Changes to a nanobody against a bacterial InsH transposase domain

The target is a bacterial protein annotated as Transposase InsH N-terminal domain-containing protein.

Target sequence: MRGSKNRQSAMFYAIRTEHFVPADHPLRPIKKMVDAELARLNDRFNAAYSNIGRPSVPPEHLIKATLLQALYSIRSERKLCEDIAADMRLRWFLDMKPDDPVFDHSTFTKNRDRFHEHGLM

Starting nanobody, numbered sequentially along the chain: EVQLVESGGGQVETGGSLRLSCQASGSYSSIYAMAWFRQRPGKEREFVATINIRSGSTTYGSSVKGRFTISRDNAKSTVYLQMNSLKPEDTAVYYCYAYLPRTYSWGQGTQVTVSS

No experimental measurements are involved; all structures and binding effects are computational predictions.

The first candidate is Tyr32Phe + Thr59Ile + Tyr99His. The binder's Tyr32, in CDR1, lies against the target's Ala85 and Ala86, and Thr59, in CDR2, rests on target Pro22. Tyr99, in CDR3, contacts target Met88 and Pro98 and hydrogen bonds to Arg91 and the backbone of Ala85 and Pro98. Predicted binding with these changes worsens, so the starting design remains the running best. The variant has no reliable placement on the target. The shorter histidine may miss the tyrosine's hydrogen bonds, but any of the three changes could be responsible.

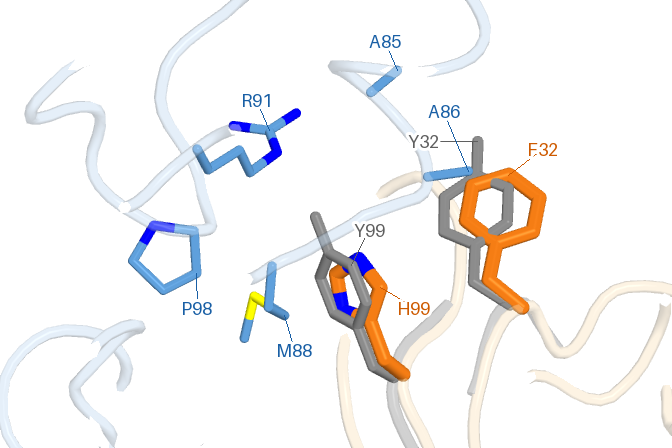
Tyr99His and Tyr32Phe laid onto the earlier pose near target Ala85, Ala86, Met88, Arg91 and Pro98, with old side chains gray, new ones orange and target residues blue. Here and below, any dashes link polar atoms that lie close in one sampled model; the text goes by what most predictions agree on, which may be fewer bonds.

Next, Tyr99Gln replaces the same hydrogen-bonding CDR3 ring with a flexible amide. If this change were made, binding would probably be improved, and the candidate becomes the running best. Gln99 keeps the contacts with target Met88 and Pro98 and the bond to the Pro98 backbone, but gives up the bonds to Ala85 and Arg91. The pose shifts: binder Ala33 reaches target Ala86, binder Tyr104 gains target Ile15 and Pro98, and binder Thr59 leaves target Pro22. The slimmer side chain may let neighbouring residues seat better while still donating a hydrogen bond.

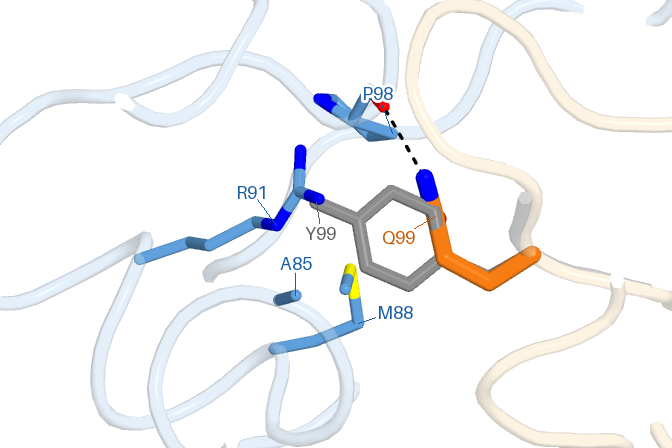
Tyr99Gln, with the old binder laid onto the new pose, near target Ala85, Met88, Arg91 and Pro98.

Tyr104Phe removes the hydroxyl from a CDR3 ring that now lies against the target's Ile15, Pro98 and Asp99. In a word, the prediction is worse, and Tyr104 stays. No dependable pose emerges. The hydroxyl may suit the polar edge near target Asp99, but the tyrosine shows no hydrogen bond to the target, so its contacts do not explain the loss.

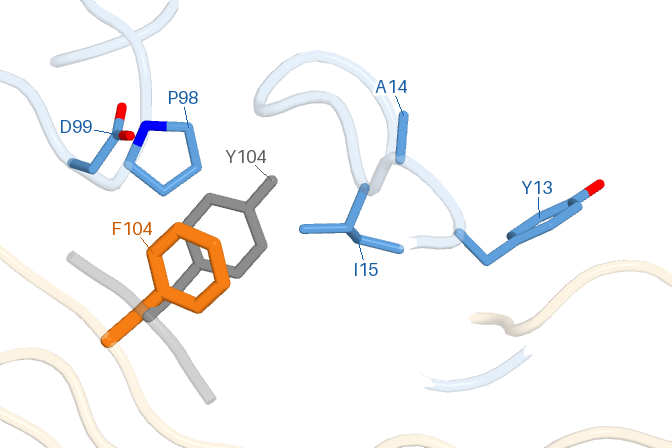
Tyr104Phe near target Tyr13, Ala14, Ile15, Pro98 and Asp99.

Ala33Asn puts a larger, polar side chain in CDR1, where the alanine touches the target's Ala86. Predicted binding strength for this variant seems far lower than for the running best, and the change is dropped. The complex cannot be modelled with confidence. A spot that suits a methyl group probably offers an amide too little room and no good hydrogen-bond partner.

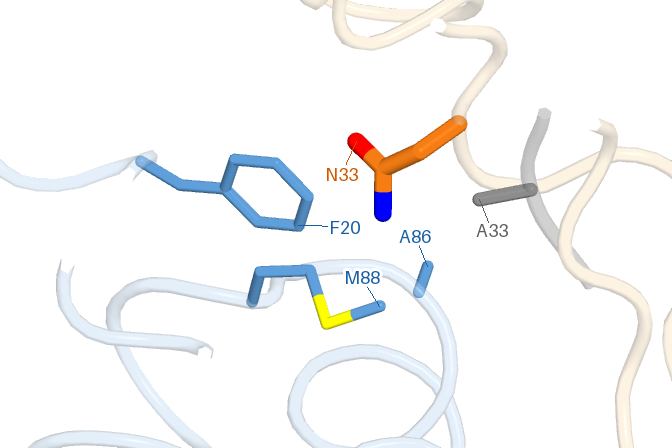
Ala33Asn near target Phe20, Ala86 and Met88.

The next candidate is Thr59Glu + Tyr97Leu + Arg102His. The binder's Thr59 only grazes target Arg89, while in CDR3 Tyr97 covers target Ile15 and Phe20, and Arg102 leans on target Pro101. The computed effect on binding, judged against the running best, is a large reduction, and none of the changes is kept. The binder's position becomes uncertain. Losing a broad aromatic face over a hydrophobic patch is a plausible cause, though Tyr97Leu is not tested alone.

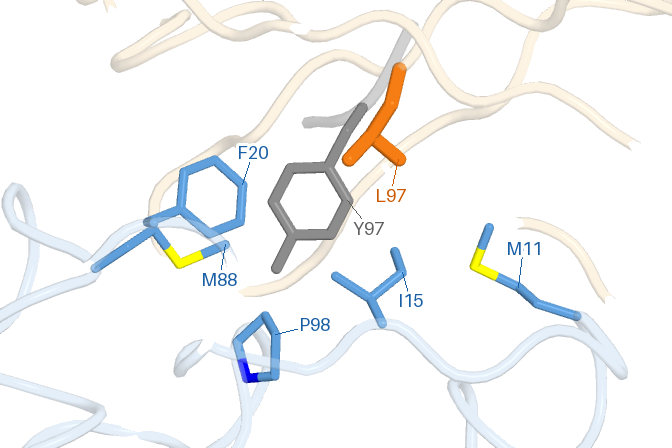
Tyr97Leu near target Met11, Ile15, Phe20, Met88 and Pro98.

Arg102Tyr, on its own, exchanges the charged CDR3 side chain beside the target's Pro101 for an aromatic one. Predicted binding holds about steady versus the running best, which keeps its arginine. The binder adopts a different pose, with Tyr102 against target Pro26 and its backbone hydrogen bonded to target Arg89. Rings often stack well on proline, but with the whole arrangement altered, this says little about tyrosine in the earlier pose.

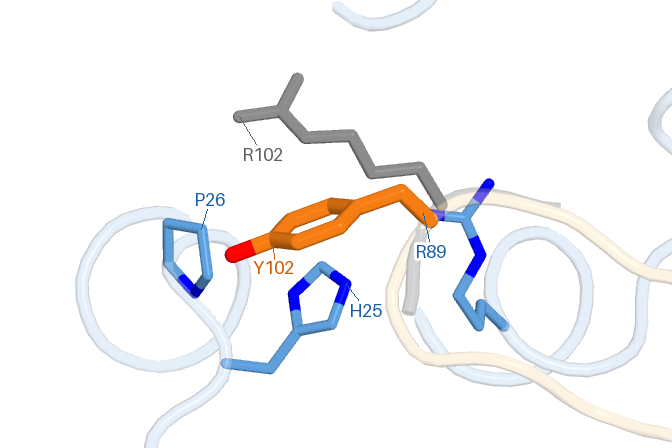
Arg102Tyr, with the old binder laid onto the new pose, near target His25, Pro26 and Arg89.

Tyr32Ser + Leu100Glu + Arg102Pro alters CDR1 and CDR3 together. The binder's Tyr32 covers target Ala85 and Ala86, Leu100 brushes target Arg91, and Arg102 contacts target Pro101. Modelled binding with this set worsens sharply, and it is discarded. There is no trustworthy pose to show whether the glutamate pairs with Arg91. Serine may leave the alanines uncovered, and proline may bend the loop unfavorably, but these effects cannot be separated.

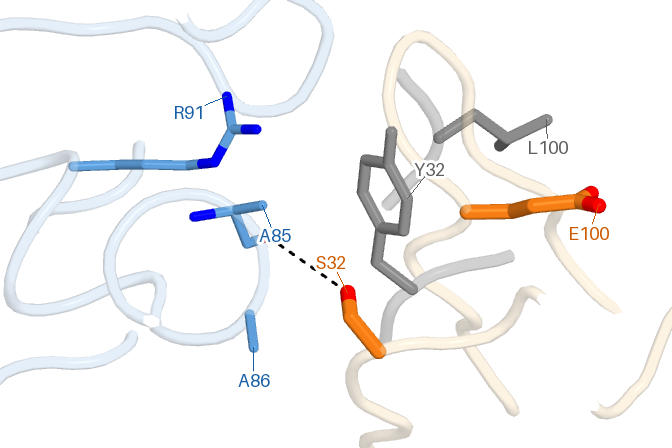
Tyr32Ser and Leu100Glu near target Ala85, Ala86 and Arg91.

Gln99Leu places a nonpolar side chain where the binder's glutamine contacts target Met88 and Pro98 and bonds to the Pro98 backbone. If this change were made, binding would probably be severely compromised, so Gln99 stays. The prediction settles on no convincing complex. Leucine is similar in size but branched and unable to hydrogen bond, which suggests that hydrophobic contact alone is not enough here.

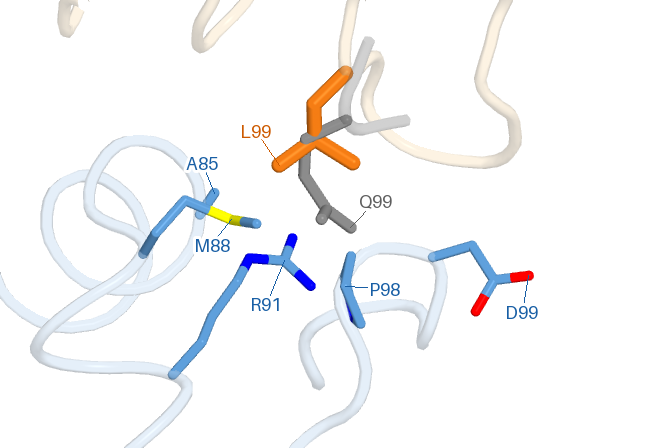
Gln99Leu near target Ala85, Met88, Arg91, Pro98 and Asp99.

Ala35Leu enlarges a residue at the end of CDR1 that has only glancing contact with the target's Phe20. Summed up briefly, the predicted result is much worse, and the alanine is retained. The variant cannot be placed reliably. Light contact need not mean spare room: leucine may crowd Phe20 or the binder's own aromatic side chains around it.

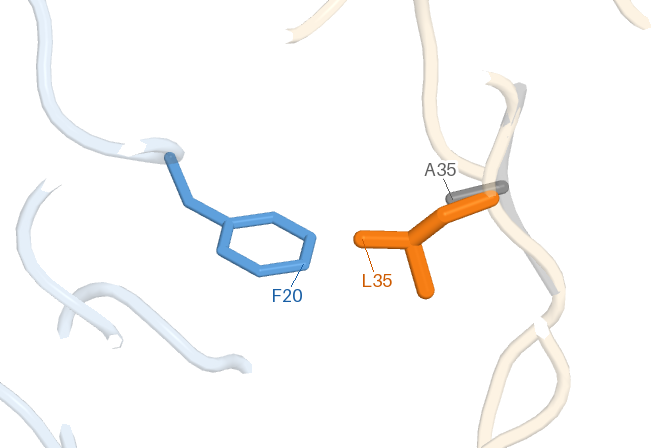
Ala35Leu laid onto the earlier pose beside target Phe20.

Tyr32Phe + Ala35Ser + Tyr97Asn follows. The binder's Tyr32 sits on target Ala85 and Ala86, Ala35 is at the fringe of target Phe20, and Tyr97 lies over Ile15 and Phe20. Expected binding strength for this variant seems far lower than for the running best, and it is set aside. Its pose is unresolved. Serine and asparagine both bring polar groups toward Phe20, probably a poor match, although a contribution from Tyr32Phe cannot be excluded.

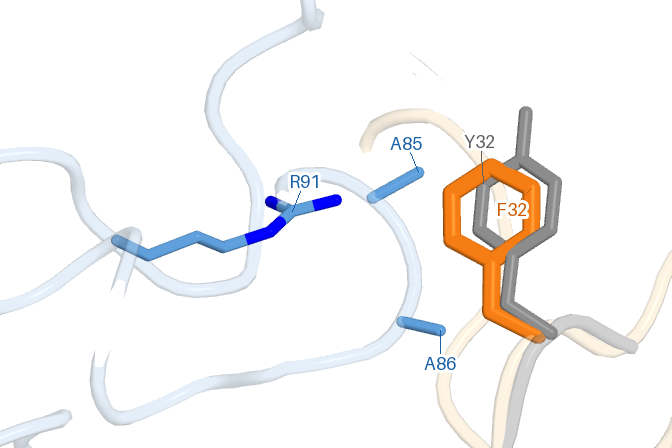
Tyr32Phe laid onto the earlier pose near target Ala85, Ala86 and Arg91.

In Tyr32Trp + Gln99Ile + Thr103Asn, the binder residues replaced are the ring on target Ala85 and Ala86, the amide bonded to the target's Pro98 backbone, and a CDR3 threonine that skims target Pro98 and Asp99. The predicted effect on binding, judged against the running best, is a reduction, and the candidate is not carried forward. No well-defined complex results. Isoleucine lacks a side-chain hydrogen-bond donor, as leucine does, and tryptophan may be too bulky, but no change is isolated.

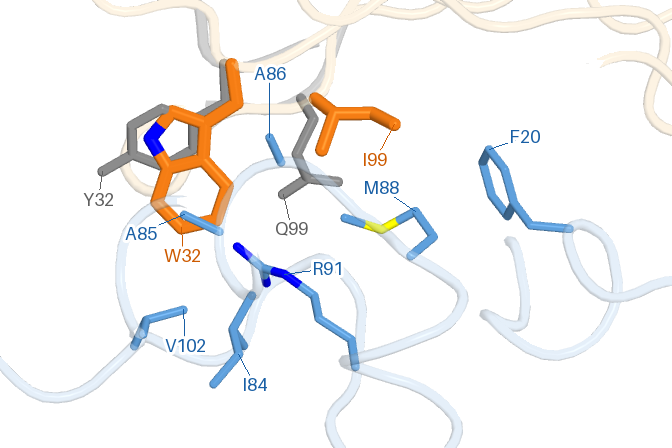
Tyr32Trp and Gln99Ile laid onto the earlier pose near target Phe20, Ala85, Ala86, Met88 and Arg91.

Tyr32Leu + Asn52Arg + Ser105Lys touches all three loops. The binder's Tyr32 lies on target Ala85 and Ala86, Asn52 in CDR2 just reaches Ala86, and Ser105 in CDR3 has no persistent target contact. Predicted binding improves over the running best, and all three changes are carried forward. Leu32 still covers both alanines, so that contact does not require a ring. Arg52 lies along target Asp83 and Ala86 and forms a salt bridge with Asp83, though it also approaches the positively charged Lys79. Lys105 stays clear of the target, and binder Ala33 loses its contact with Ala86. The salt bridge is a plausible source of the gain, but the credit belongs to the set.

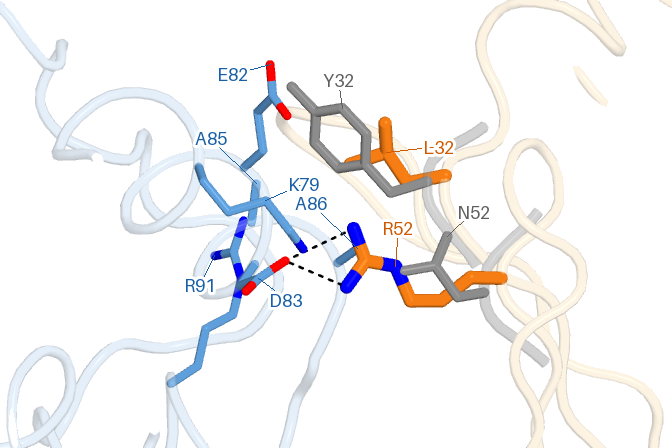
Asn52Arg and Tyr32Leu near target Lys79, Glu82, Asp83, Ala85, Ala86 and Arg91.

Arg102Gly removes a CDR3 side chain that now makes only marginal contact with the target's Asp99 and Pro101. Binding with this change is predicted to worsen, so the arginine stays. Gly102 just reaches target Asp99. Elsewhere, binder Arg52 no longer lies snugly against target Asp83, and binder Tyr97 loses target Ile15. These distant losses suggest that a more flexible CDR3 unsettles the fit.

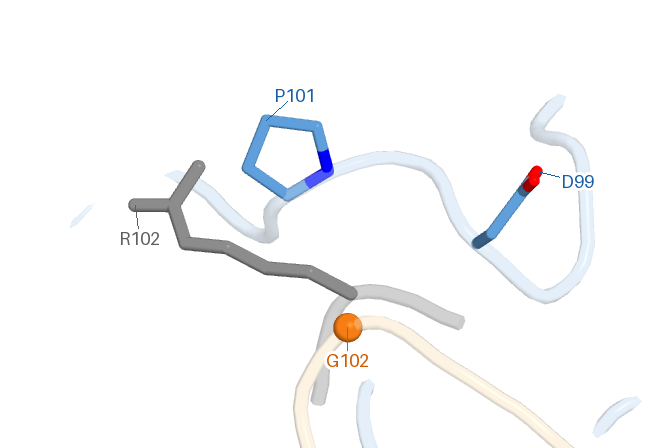
Arg102Gly near target Asp99 and Pro101.

Gln99Glu keeps the shape but adds a negative charge to the binder residue that contacts target Met88 and bonds to the Pro98 backbone. If this change were made, binding would probably be badly compromised, and it is rejected. No pose is predicted with confidence. A carboxylate cannot donate a hydrogen bond to a backbone carbonyl and is costly to bury beside methionine. Together with the leucine result, this points to a need for a neutral donor.

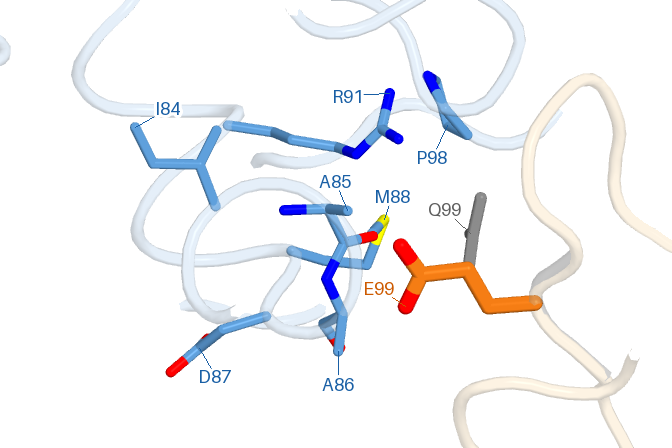
Gln99Glu laid onto the earlier pose near target Ala85, Met88, Arg91 and Pro98.

Leu32Arg introduces a long, charged side chain at the CDR1 position covering the target's Ala85 and Ala86. Put briefly, the predicted outcome is far worse, and Leu32 remains. The binder finds no clear seat on the target. Alanines offer nothing to balance a charge, and the nearby target Arg91 may repel it, so a neutral packing residue appears to fit better.

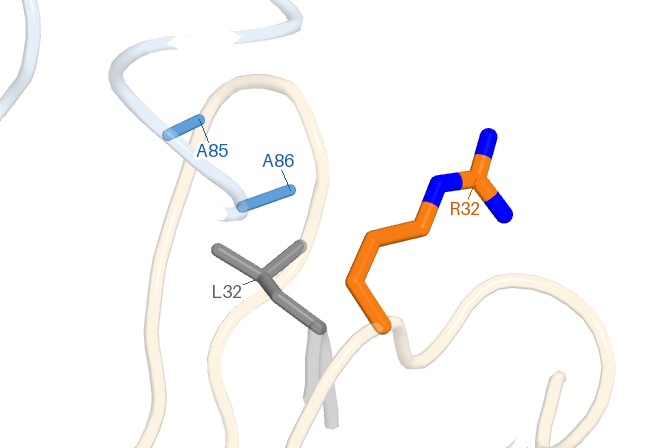
Leu32Arg beside target Ala85 and Ala86.

Arg52Glu + Gln99Thr + Tyr104Met comes next. The binder's Arg52 pairs with target Asp83 and sits near Ala86 and Lys79, Gln99 contacts target Met88 and the Pro98 backbone, and Tyr104 lies on target Ile15, Pro98 and Asp99. Computed binding strength for this variant seems far lower than for the running best, which is unchanged. The pose is too uncertain to interpret. Glutamate could be repelled by Asp83, threonine may be too short to reach the backbone, and methionine lacks the ring's flat face; any or all could matter.

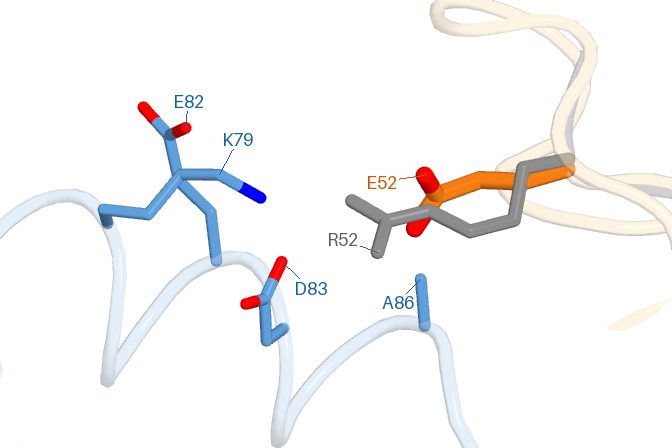
Arg52Glu laid onto the earlier pose near target Lys79, Glu82, Asp83 and Ala86.

Thr50Asp adds a negative charge in CDR2, where the threonine began against the target's Phe20 but now has no consistent target contact. The predicted effect on binding, judged against the running best, is a large improvement, and the change is kept. Asp50 forms a salt bridge with target Arg89, and the pose shifts. Binder Thr59 regains target Pro22, Gln99 again lies against target Pro98, and the backbone of binder Pro101 hydrogen bonds to target Arg91. Binder Arg52 gives up its salt bridge with target Asp83 and moves away from Lys79. The new charge pair probably anchors a better overall fit, in which the Asp83 bridge is dispensable.

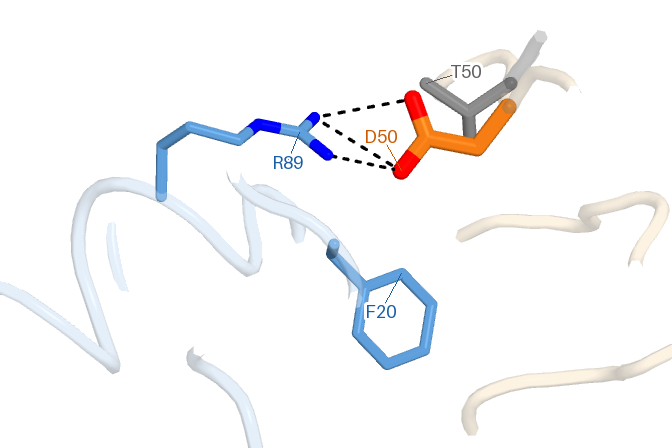
Thr50Asp near target Phe20 and Arg89.

This candidate is the overall best, carrying Tyr32Leu + Thr50Asp + Asn52Arg + Tyr99Gln + Ser105Lys. Its interface is confidently modelled, and its predicted binding is far better than that of the starting design.

Final sequence: EVQLVESGGGQVETGGSLRLSCQASGSYSSILAMAWFRQRPGKEREFVADIRIRSGSTTYGSSVKGRFTISRDNAKSTVYLQMNSLKPEDTAVYYCYAQLPRTYKWGQGTQVTVSS

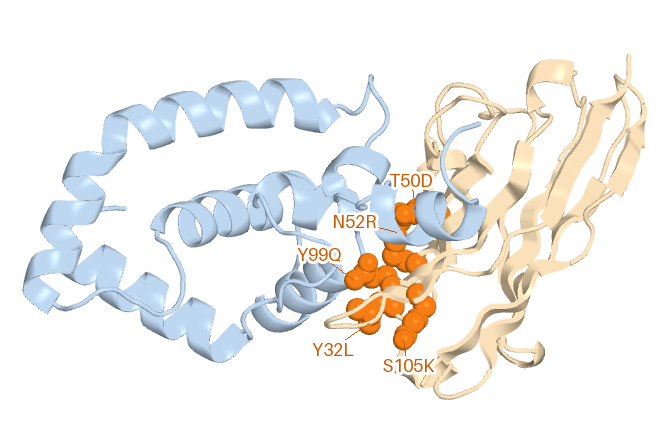
The final complex, with the target pale blue, the binder pale orange and side chains that differ from the start as orange spheres.

For this target, the predictions favor an acidic residue at binder position 50 to pair with target Arg89, which binder Thr59 also hydrogen bonds. They favor glutamine at binder position 99, contacting target Met88 and Pro98 and bonding to the Pro98 backbone, and a neutral packing residue such as leucine at position 32, over target Ala85 and Ala86. The target's hydrophobic patch of Ile15 and Phe20 is covered by aromatic side chains: the binder's framework Phe37, Phe47 and Trp106, which are never varied, and Tyr97 and Tyr104 in CDR3. Binder Arg52 ends up against target Ala86 and Asp87, close to the like-charged Arg89, and its individual value is unproven, as is that of Lys105.

The predictions argue against charge at binder position 32, leucine or glutamate at 99, enlarging the alanines at 33 and 35, glycine at 102 and removing the Tyr104 hydroxyl. Replacing Tyr97 also looks unfavorable, though that evidence comes only from combined changes.